Designing a nanobody against a bacterial TIR domain

The target is a TIR domain-containing protein from unclassified Acidobacteriota, and the sequence used may be just one domain of it. The binder is a nanobody of 113 residues.

Target sequence: MSYKAFVSSTVKDIDLARDLAQRLEGAGIKVNAVDKAAASGEVISTKIKRALTEADEVFVILTQESLDNSNLMFEIGAASSLRKRITPIVVGLEPGELPSIIRNLKYVRYPDVGKYIEGLERQAKAA

Starting nanobody: QVQLVESGGGLVQPGRSLRLSCAASGYTISDKTMAWYRQAPGKQRELVASITRSDRTEYADSVKGRFTISRDNGKNTVYLQMNSLKPEDTAVYYCNVIGKGYWGQGTQVTVSS

Backbone model:
Amino acid sequence: MSYKAFVSSTVKDIDLARDLAQRLEGAGIKVNAVDKAAASGEVISTKIKRALTEADEVFVILTQESLDNSNLMFEIGAASSLRKRITPIVVGLEPGELPSIIRNLKYVRYPDVGKYIEGLERQAKAA
Amino acid sequence: QVQLVESGGGLVQPGRSLRLSCAASGYTISDKTMAWYRQAPGKQRELVASITRSDRTEYADSVKGRFTISRDNGKNTVYLQMNSLKPEDTAVYYCNVIGKGYWGQGTQVTVSS
Repeated sequence: MSYKAFVSSTVKDIDLARDLAQRLEGAGIKVNAVDKAAASGEVISTKIKRALTEADEVFVILTQESLDNSNLMFEIGAASSLRKRITPIVVGLEPGELPSIIRNLKYVRYPDVGKYIEGLERQAKAA
Repeated sequence: QVQLVESGGGLVQPGRSLRLSCAASGYTISDKTMAWYRQAPGKQRELVASITRSDRTEYADSVKGRFTISRDNGKNTVYLQMNSLKPEDTAVYYCNVIGKGYWGQGTQVTVSS
């Protein structure tokens, strides 16, 4: 059974999420959803809820433009309540700009994503 | 047809500077995250610097303080200013549009005494 990832971002950051998804898949990690945390008031589909529930790790793309996004924060809360491994990918942000909920997680700076994925690839091969 | 053309590479002595350019055609870069990657012989391609659509920059630890990424949206061009070059900076440097799979052909930088 393959290691499964869920990738979450705002609409404005979808290119970063797509890049991450492609790199994860290149390392043999299945990306079962790339979710665009939509504008306030949109209903999260059953397909997205299932993809989140089935994921082994949840990646969250964070940029200056996404820090105040309530739907993105809701997805983080949902993943946390399901006790998922949550890995924020921090792009162009200093630690002092991060909300406390993110600072308390093991986040990864964007330049270090390659090294992080190499670690996951080794885990996937061992399984 | 989208093209990214890197230029400005060369052979330089340690401690010197180079400025790389990446001119884009057939594609507008103003609202994109752009990156410079490098690949040394026998090594995996690594991210060197990125610039977000809001002009936030980020650097690999090995180049932070020495390299500066910038862009000129009017010229549809991304730059990498490379100061205090070291032999370990020797690589082919590539420009990339993050998330779109557009890559240039690369420009060779060789730092040697």

Both chains are numbered sequentially, without an antibody numbering scheme. The target's site includes a helical stretch with Asp15, Leu16, Arg18 and Asp19, the nearby Lys12 and Asp13, a loop from Thr63 to Glu65, the region from Val90 to Glu97, and the segment from Arg109 to Asp112.

Every structure and change in binding described here is a prediction, and none has been measured. Each candidate makes one or more replacements in the working design, the best nanobody up to that point, and is compared with it.

Q: What happens when the starting nanobody receives K32F+I98L?

A: Predicted binding is greatly reduced, and the starting sequence remains the working design. Lys32 in CDR1 only grazes the target's Asp15, while Ile98 in CDR3 rests against its Leu16 and Asp19. The candidate cannot be placed reliably, so its contacts are unknown, and either the new aromatic ring or the differently branched leucine could be responsible.

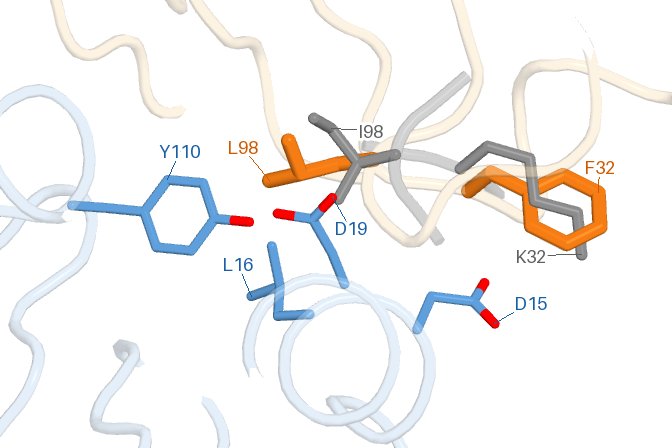
K32F+I98L near the target's Asp15, Leu16, Asp19 and Tyr110, with old side chains in gray, new ones in orange and target residues in blue. The close-ups each come from a single predicted structure, whose polar contacts are dashed; the text follows the consensus of the predictions, so the two can differ.

Q: What does Y59R do in CDR2?

A: Predicted affinity increases, and this candidate becomes the working design. Tyr59 hydrogen-bonds to the target's Arg109 through its backbone, and Arg59 does the same. Elsewhere, the binder's Thr52 now packs against the target's Val91. The arginine side chain makes no new contact, so the benefit may be indirect, perhaps a small shift in how CDR2 sits.

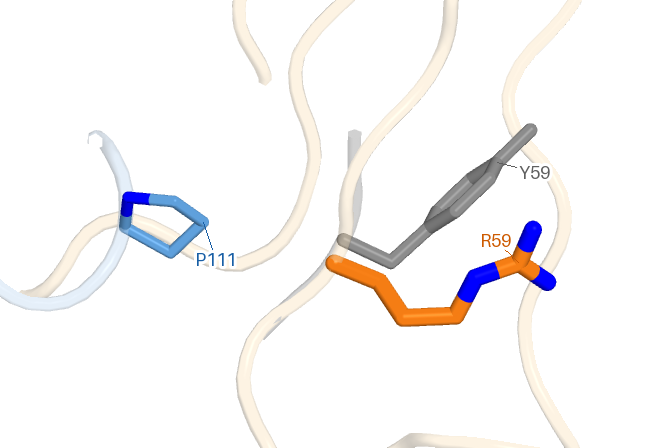
Y59R beside the target's Pro111.

Q: How does G99Q in CDR3 fare?

A: Computed binding goes down sharply, so Gly99 stays. The glycine lies at the fringe of the target's Asp15, Arg18 and Asp19. Glutamine could in principle hydrogen-bond to these, but the candidate has no dependable bound structure, and the faint original contacts do not explain the loss.

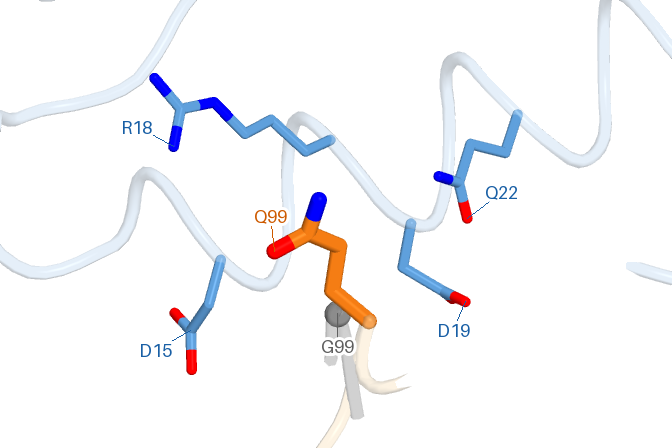
G99Q with the target's Asp15, Arg18, Asp19 and Gln22.

Q: What is the effect of I98G+K100R, both in CDR3?

A: The predicted effect is strongly negative, and the pair is dropped. Ile98 covers the target's Leu16 and Asp19, while Lys100 forms a salt bridge with its Asp15, close to the like charge of its Arg18. The candidate's position is uncertain. Arginine keeps the charge and glycine removes the packing side chain, which makes I98G the likelier cause, though this pair cannot establish that.

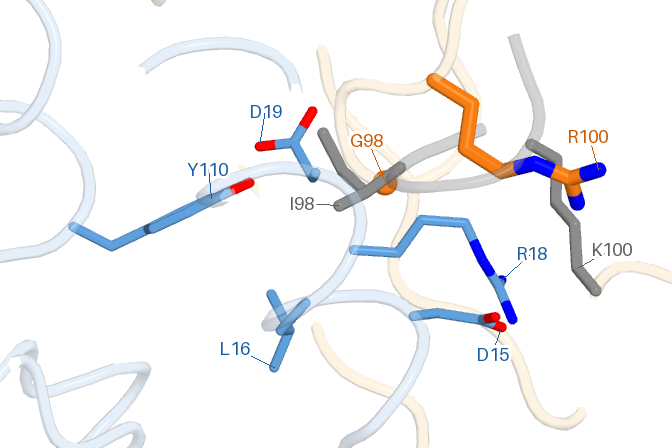
I98G+K100R laid onto the earlier design's pose, near the target's Asp15, Leu16, Arg18 and Asp19.

Q: What comes of T52S+S54T in CDR2?

A: These replacements are predicted to weaken binding greatly, and neither is kept. Thr52 packs against the target's Val91, whereas Ser52, a methyl group smaller, has no stable contact. Ser54 hydrogen-bonds to the target's Glu65, but Thr54 only leans on it and bonds to the neighbouring Gln64. Lost packing, a redirected hydrogen bond or both may account for the drop.

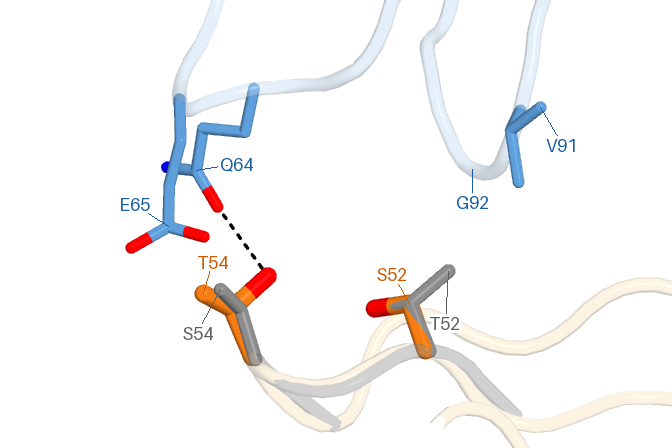
T52S+S54T with the target's Gln64, Glu65, Val91 and Gly92.

Q: How does the nanobody respond to R53E+I98R?

A: Predicted affinity decreases steeply, and the working design stands. Arg53 in CDR2 packs on the target's Lys12, hydrogen-bonds to its backbone, and forms salt bridges with the target's Asp13 and Glu65. No trustworthy arrangement emerges for the candidate. Glu53 would face acidic residues with a like charge, and Arg98 would bring a charge to the hydrophobic spot where Ile98 meets the target's Leu16. Either could be costly.

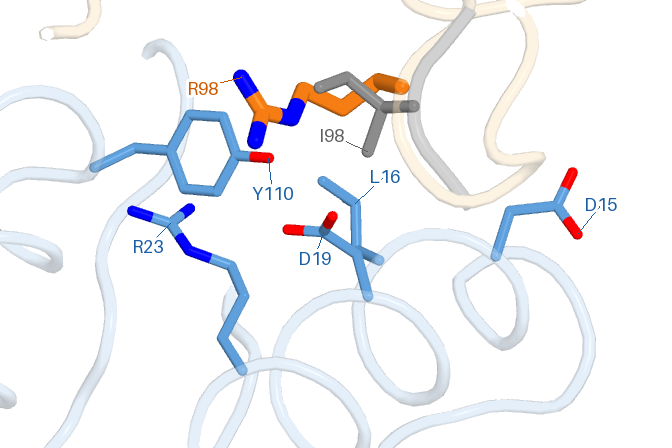
I98R laid onto the earlier design's pose, near the target's Asp15, Leu16, Asp19 and Arg23.

Q: What about T52E on its own?

A: Computed binding falls a long way, so Thr52 is retained. The small threonine sits against the target's Val91, and with glutamate the binding mode is unclear. A longer, charged side chain probably suits this nonpolar neighbour poorly, since a carboxylate is costly to shield from water.

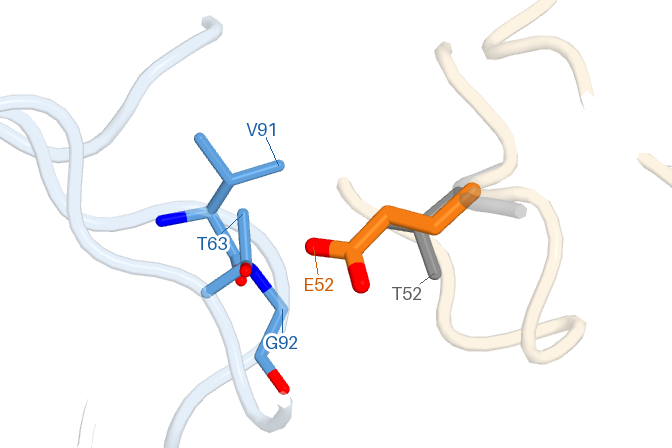
T52E near the target's Thr63, Val91 and Gly92.

Q: What does G99V do?

A: It is predicted to weaken binding severely and is set aside. Gly99 just brushes the target's Asp15, Arg18 and Asp19, and the valine candidate has no reliable placement. Valine branches next to the backbone and may restrict a loop shape that glycine allows, but the contacts do not show this.

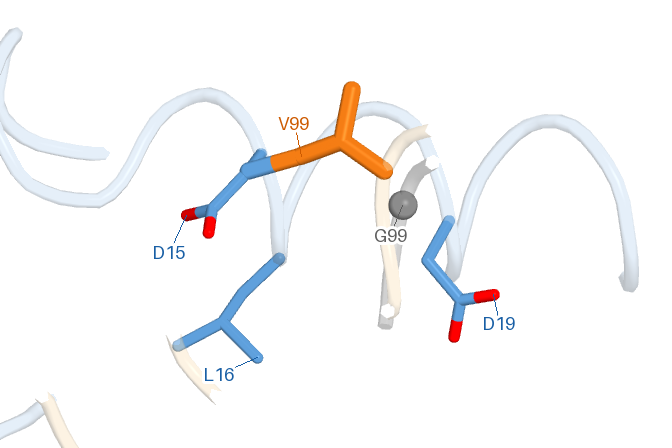
G99V with the target's Asp15, Leu16 and Asp19.

Q: How does R56H in CDR2 turn out?

A: Predicted binding is much reduced, and Arg56 stays. The arginine packs on the target's Gln64 and Gly92, hydrogen-bonds to Gln64 and the Gly92 backbone, and forms a salt bridge with the target's Glu97. His56 holds no lasting contact, and the nanobody is modelled in a different position. Shorter and mostly uncharged, histidine probably cannot span these partners.

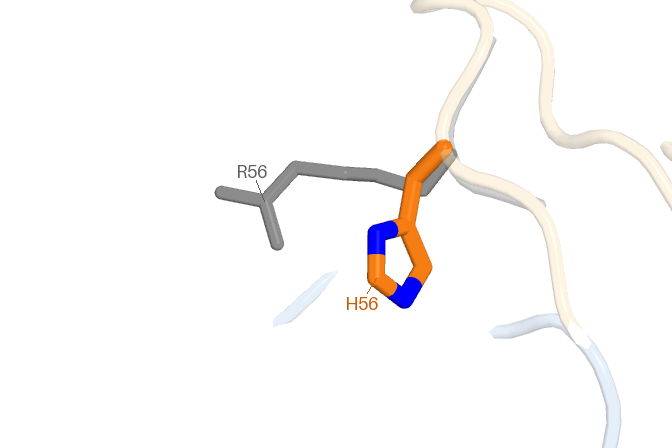
R56H, with the old binder laid onto the new pose and no target residue close enough to be drawn.

Q: What follows from E58V in CDR2?

A: The predicted effect is large and negative, so the replacement is discarded. Glu58 packs against the target's Val91, Gly92 and Pro111, hydrogen-bonds to the Gly92 backbone and pairs with the target's Arg109. The valine candidate cannot be positioned with confidence. Despite the partly nonpolar surroundings, this position seems to need a polar group, which valine lacks.

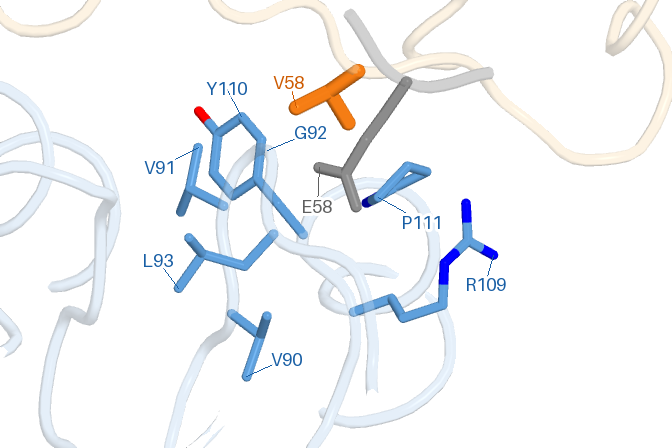
E58V with the target's Val90 to Leu93 and Arg109 to Pro111.

Q: What is the result of R53Y+K100R?

A: Predicted binding is improved, and both replacements enter the working design. Tyr53 gives up the arginine's salt bridges and its bond to the target's Lys12 backbone. Instead it packs against the target's Lys12, Asp13 and Glu65 and hydrogen-bonds to its Asp13 and Thr63. Arg100 keeps the salt bridge to the target's Asp15 and adds packing on it, still near the target's Arg18.

Some contacts disappear: the binder's Thr33 and Thr52 leave the target's Leu16 and Val91, and its Arg56 loses the hydrogen bond to the target's Gln64. The broad, flat new groups may more than compensate, but neither replacement can be credited alone. Since K100R is tolerated here, I98G looks more likely to explain the earlier loss.

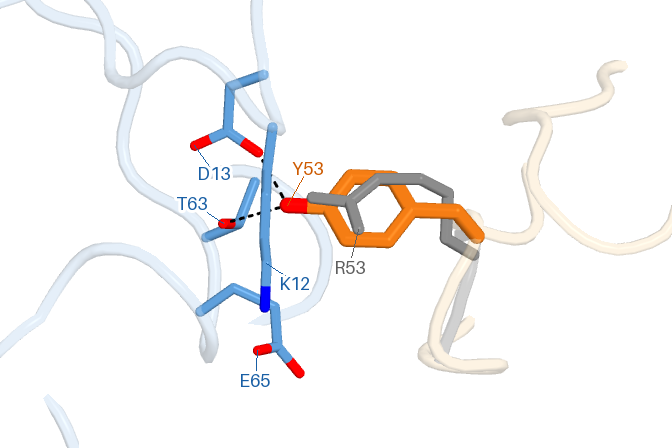
R53Y with the target's Lys12, Asp13, Thr63 and Glu65.

Q: How do the CDR2 replacements Y53A+E58I perform?

A: Computed binding goes down heavily, and the working design is left as it is. Alanine lacks the ring and hydroxyl that Tyr53 uses around the target's Lys12, Asp13, Thr63 and Glu65. Isoleucine cannot reproduce the polar links from Glu58 to the target's Gly92 and Arg109. With no dependable structure, the effects cannot be separated, although the outcome echoes E58V.

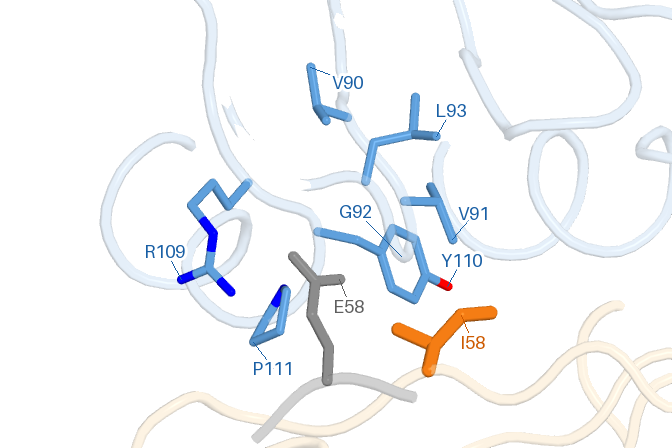
E58I with the target's Val90 to Leu93 and Arg109 to Pro111.

Q: What does E58D do?

A: It is predicted to strengthen binding and is carried forward. Asp58 keeps the hydrogen bond to the target's Gly92 backbone and the packing on its Pro111, but loses the Arg109 salt bridge and the packing on Val91 and Gly92. That salt bridge therefore appears dispensable. The shorter, less flexible side chain may hold the backbone bond more readily, though the contacts alone do not explain the gain.

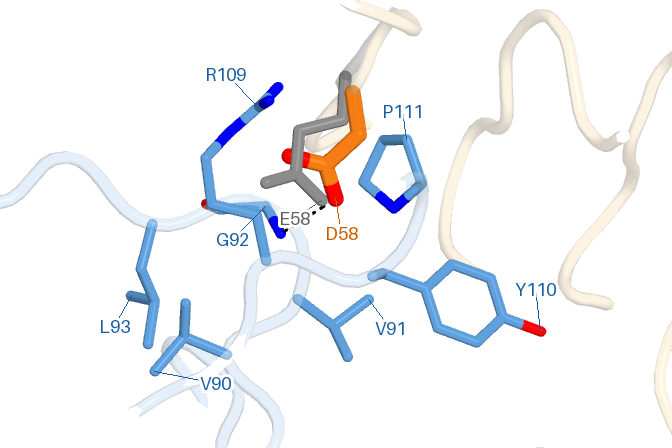
E58D with the target's Val90 to Leu93 and Arg109 to Pro111.

Q: What happens with G99Y?

A: Predicted binding is essentially unchanged, so the working design keeps Gly99. Where glycine skims the target's Asp15, Arg18, Asp19 and Gln22, Tyr99 packs against them all, and its backbone hydrogen-bonds to Asp19. The binder's Arg56 regains its bond to the target's Gln64, while its Arg100 stops packing on Asp15. Gains and losses may cancel. A large side chain evidently can fit here in the model.

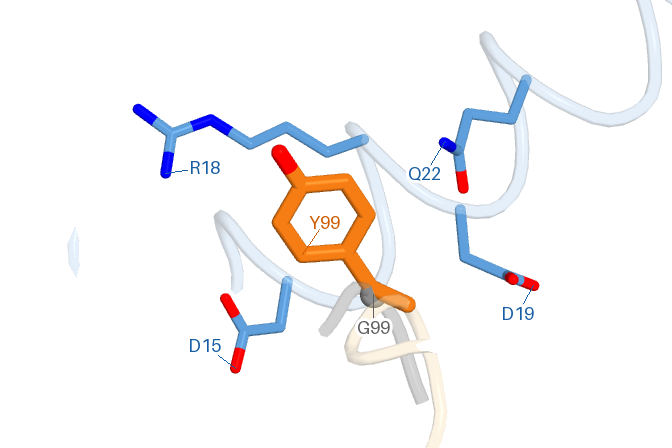
G99Y with the target's Asp15, Arg18, Asp19 and Gln22.

Q: How does R56I fare?

A: Predicted affinity decreases greatly, and the candidate is passed over. Arg56 lies against the target's Gln64 and Gly92, bonding to the Gly92 backbone and pairing with Glu97. Isoleucine can make neither polar link, and the modelled complex is unreliable. Together with R56H, this suggests that arginine's reach and charge matter.

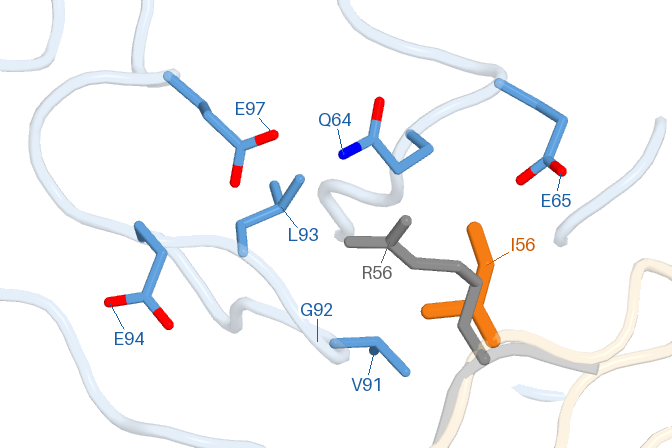
R56I near the target's Gln64, Glu65, Gly92 and Glu97.

Q: What is the effect of G99T?

A: Predicted binding is sharply reduced, so glycine remains. Thr99 trades the glycine's light contacts for packing on the target's Asp15, and the binder's Arg100 loses both its packing and its salt bridge there. Threonine appears to displace its neighbour from a more valuable interaction.

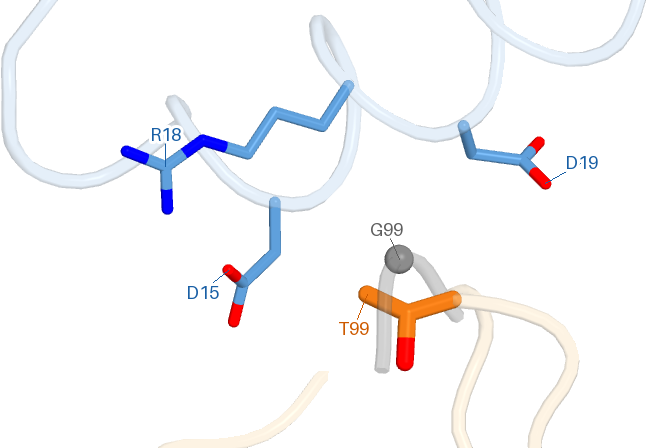
G99T with the target's Asp15, Arg18 and Asp19.

Q: What does G99Q do in the current working design?

A: The predicted effect is again strongly negative, and it is not adopted. Like threonine, Gln99 packs on the target's Asp15, which glycine only grazes, while the binder's Arg100 loses its packing and salt bridge. Tyr99 preserves that bridge and contacts more of the helix, which may be why it is tolerated.

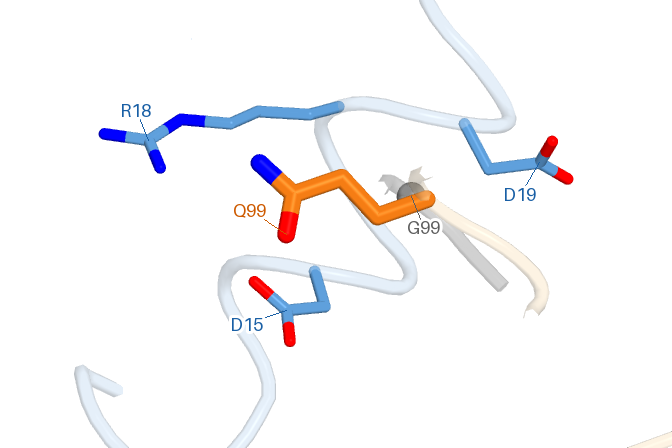
G99Q with the target's Asp15, Arg18 and Asp19.

The best design overall carries R53Y+E58D+Y59R+K100R. Its predicted binding is greatly improved over the start, and its interface is modelled with confidence.

Final nanobody: QVQLVESGGGLVQPGRSLRLSCAASGYTISDKTMAWYRQAPGKQRELVASITYSDRTDRADSVKGRFTISRDNGKNTVYLQMNSLKPEDTAVYYCNVIGRGYWGQGTQVTVSS

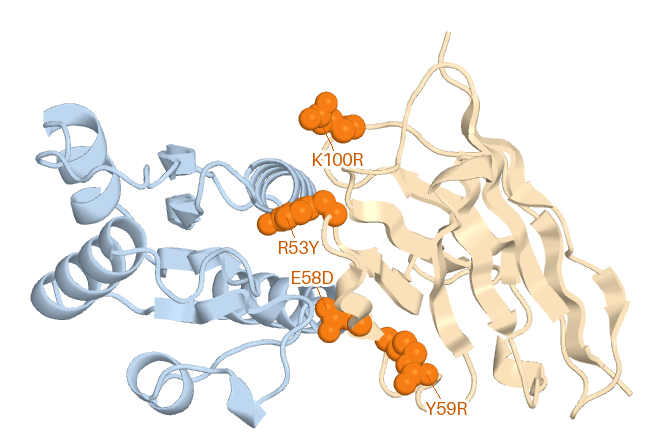
The whole final complex, with the target in pale blue, the binder in pale orange and the side chains that differ from the start as orange spheres.

The predictions favor an interface built largely on CDR2. They prefer a long, positive arginine at binder position 56, reaching the target's Gly92 and Glu97, and a short, acidic aspartate at 58, bonding to the Gly92 backbone. Arginine is favored over tyrosine at 59, although its contact is through the backbone. Tyrosine at 53 packs against the target's Lys12 and Glu65 and bonds to its Asp13, but its benefit is seen only together with K100R.

In CDR3, the predictions favor a positive side chain at 100 paired with the target's Asp15, and glycine or tyrosine at 99. Ile98 on the target's Leu16 seems worth keeping, though it is only ever replaced alongside another residue. The framework also contributes contacts, none of them tested: the binder's Leu47 and Ser50 pack on the target's Tyr110, its Asp61 pairs with the target's Arg109, and its Tyr37 bonds to the target's Arg23.

The predictions disfavor histidine or isoleucine at binder position 56, branched hydrophobic residues at 58, glutamate at 52, and glutamine, valine or threonine at 99. Added contacts help little if they cost a neighbour its hold on the target.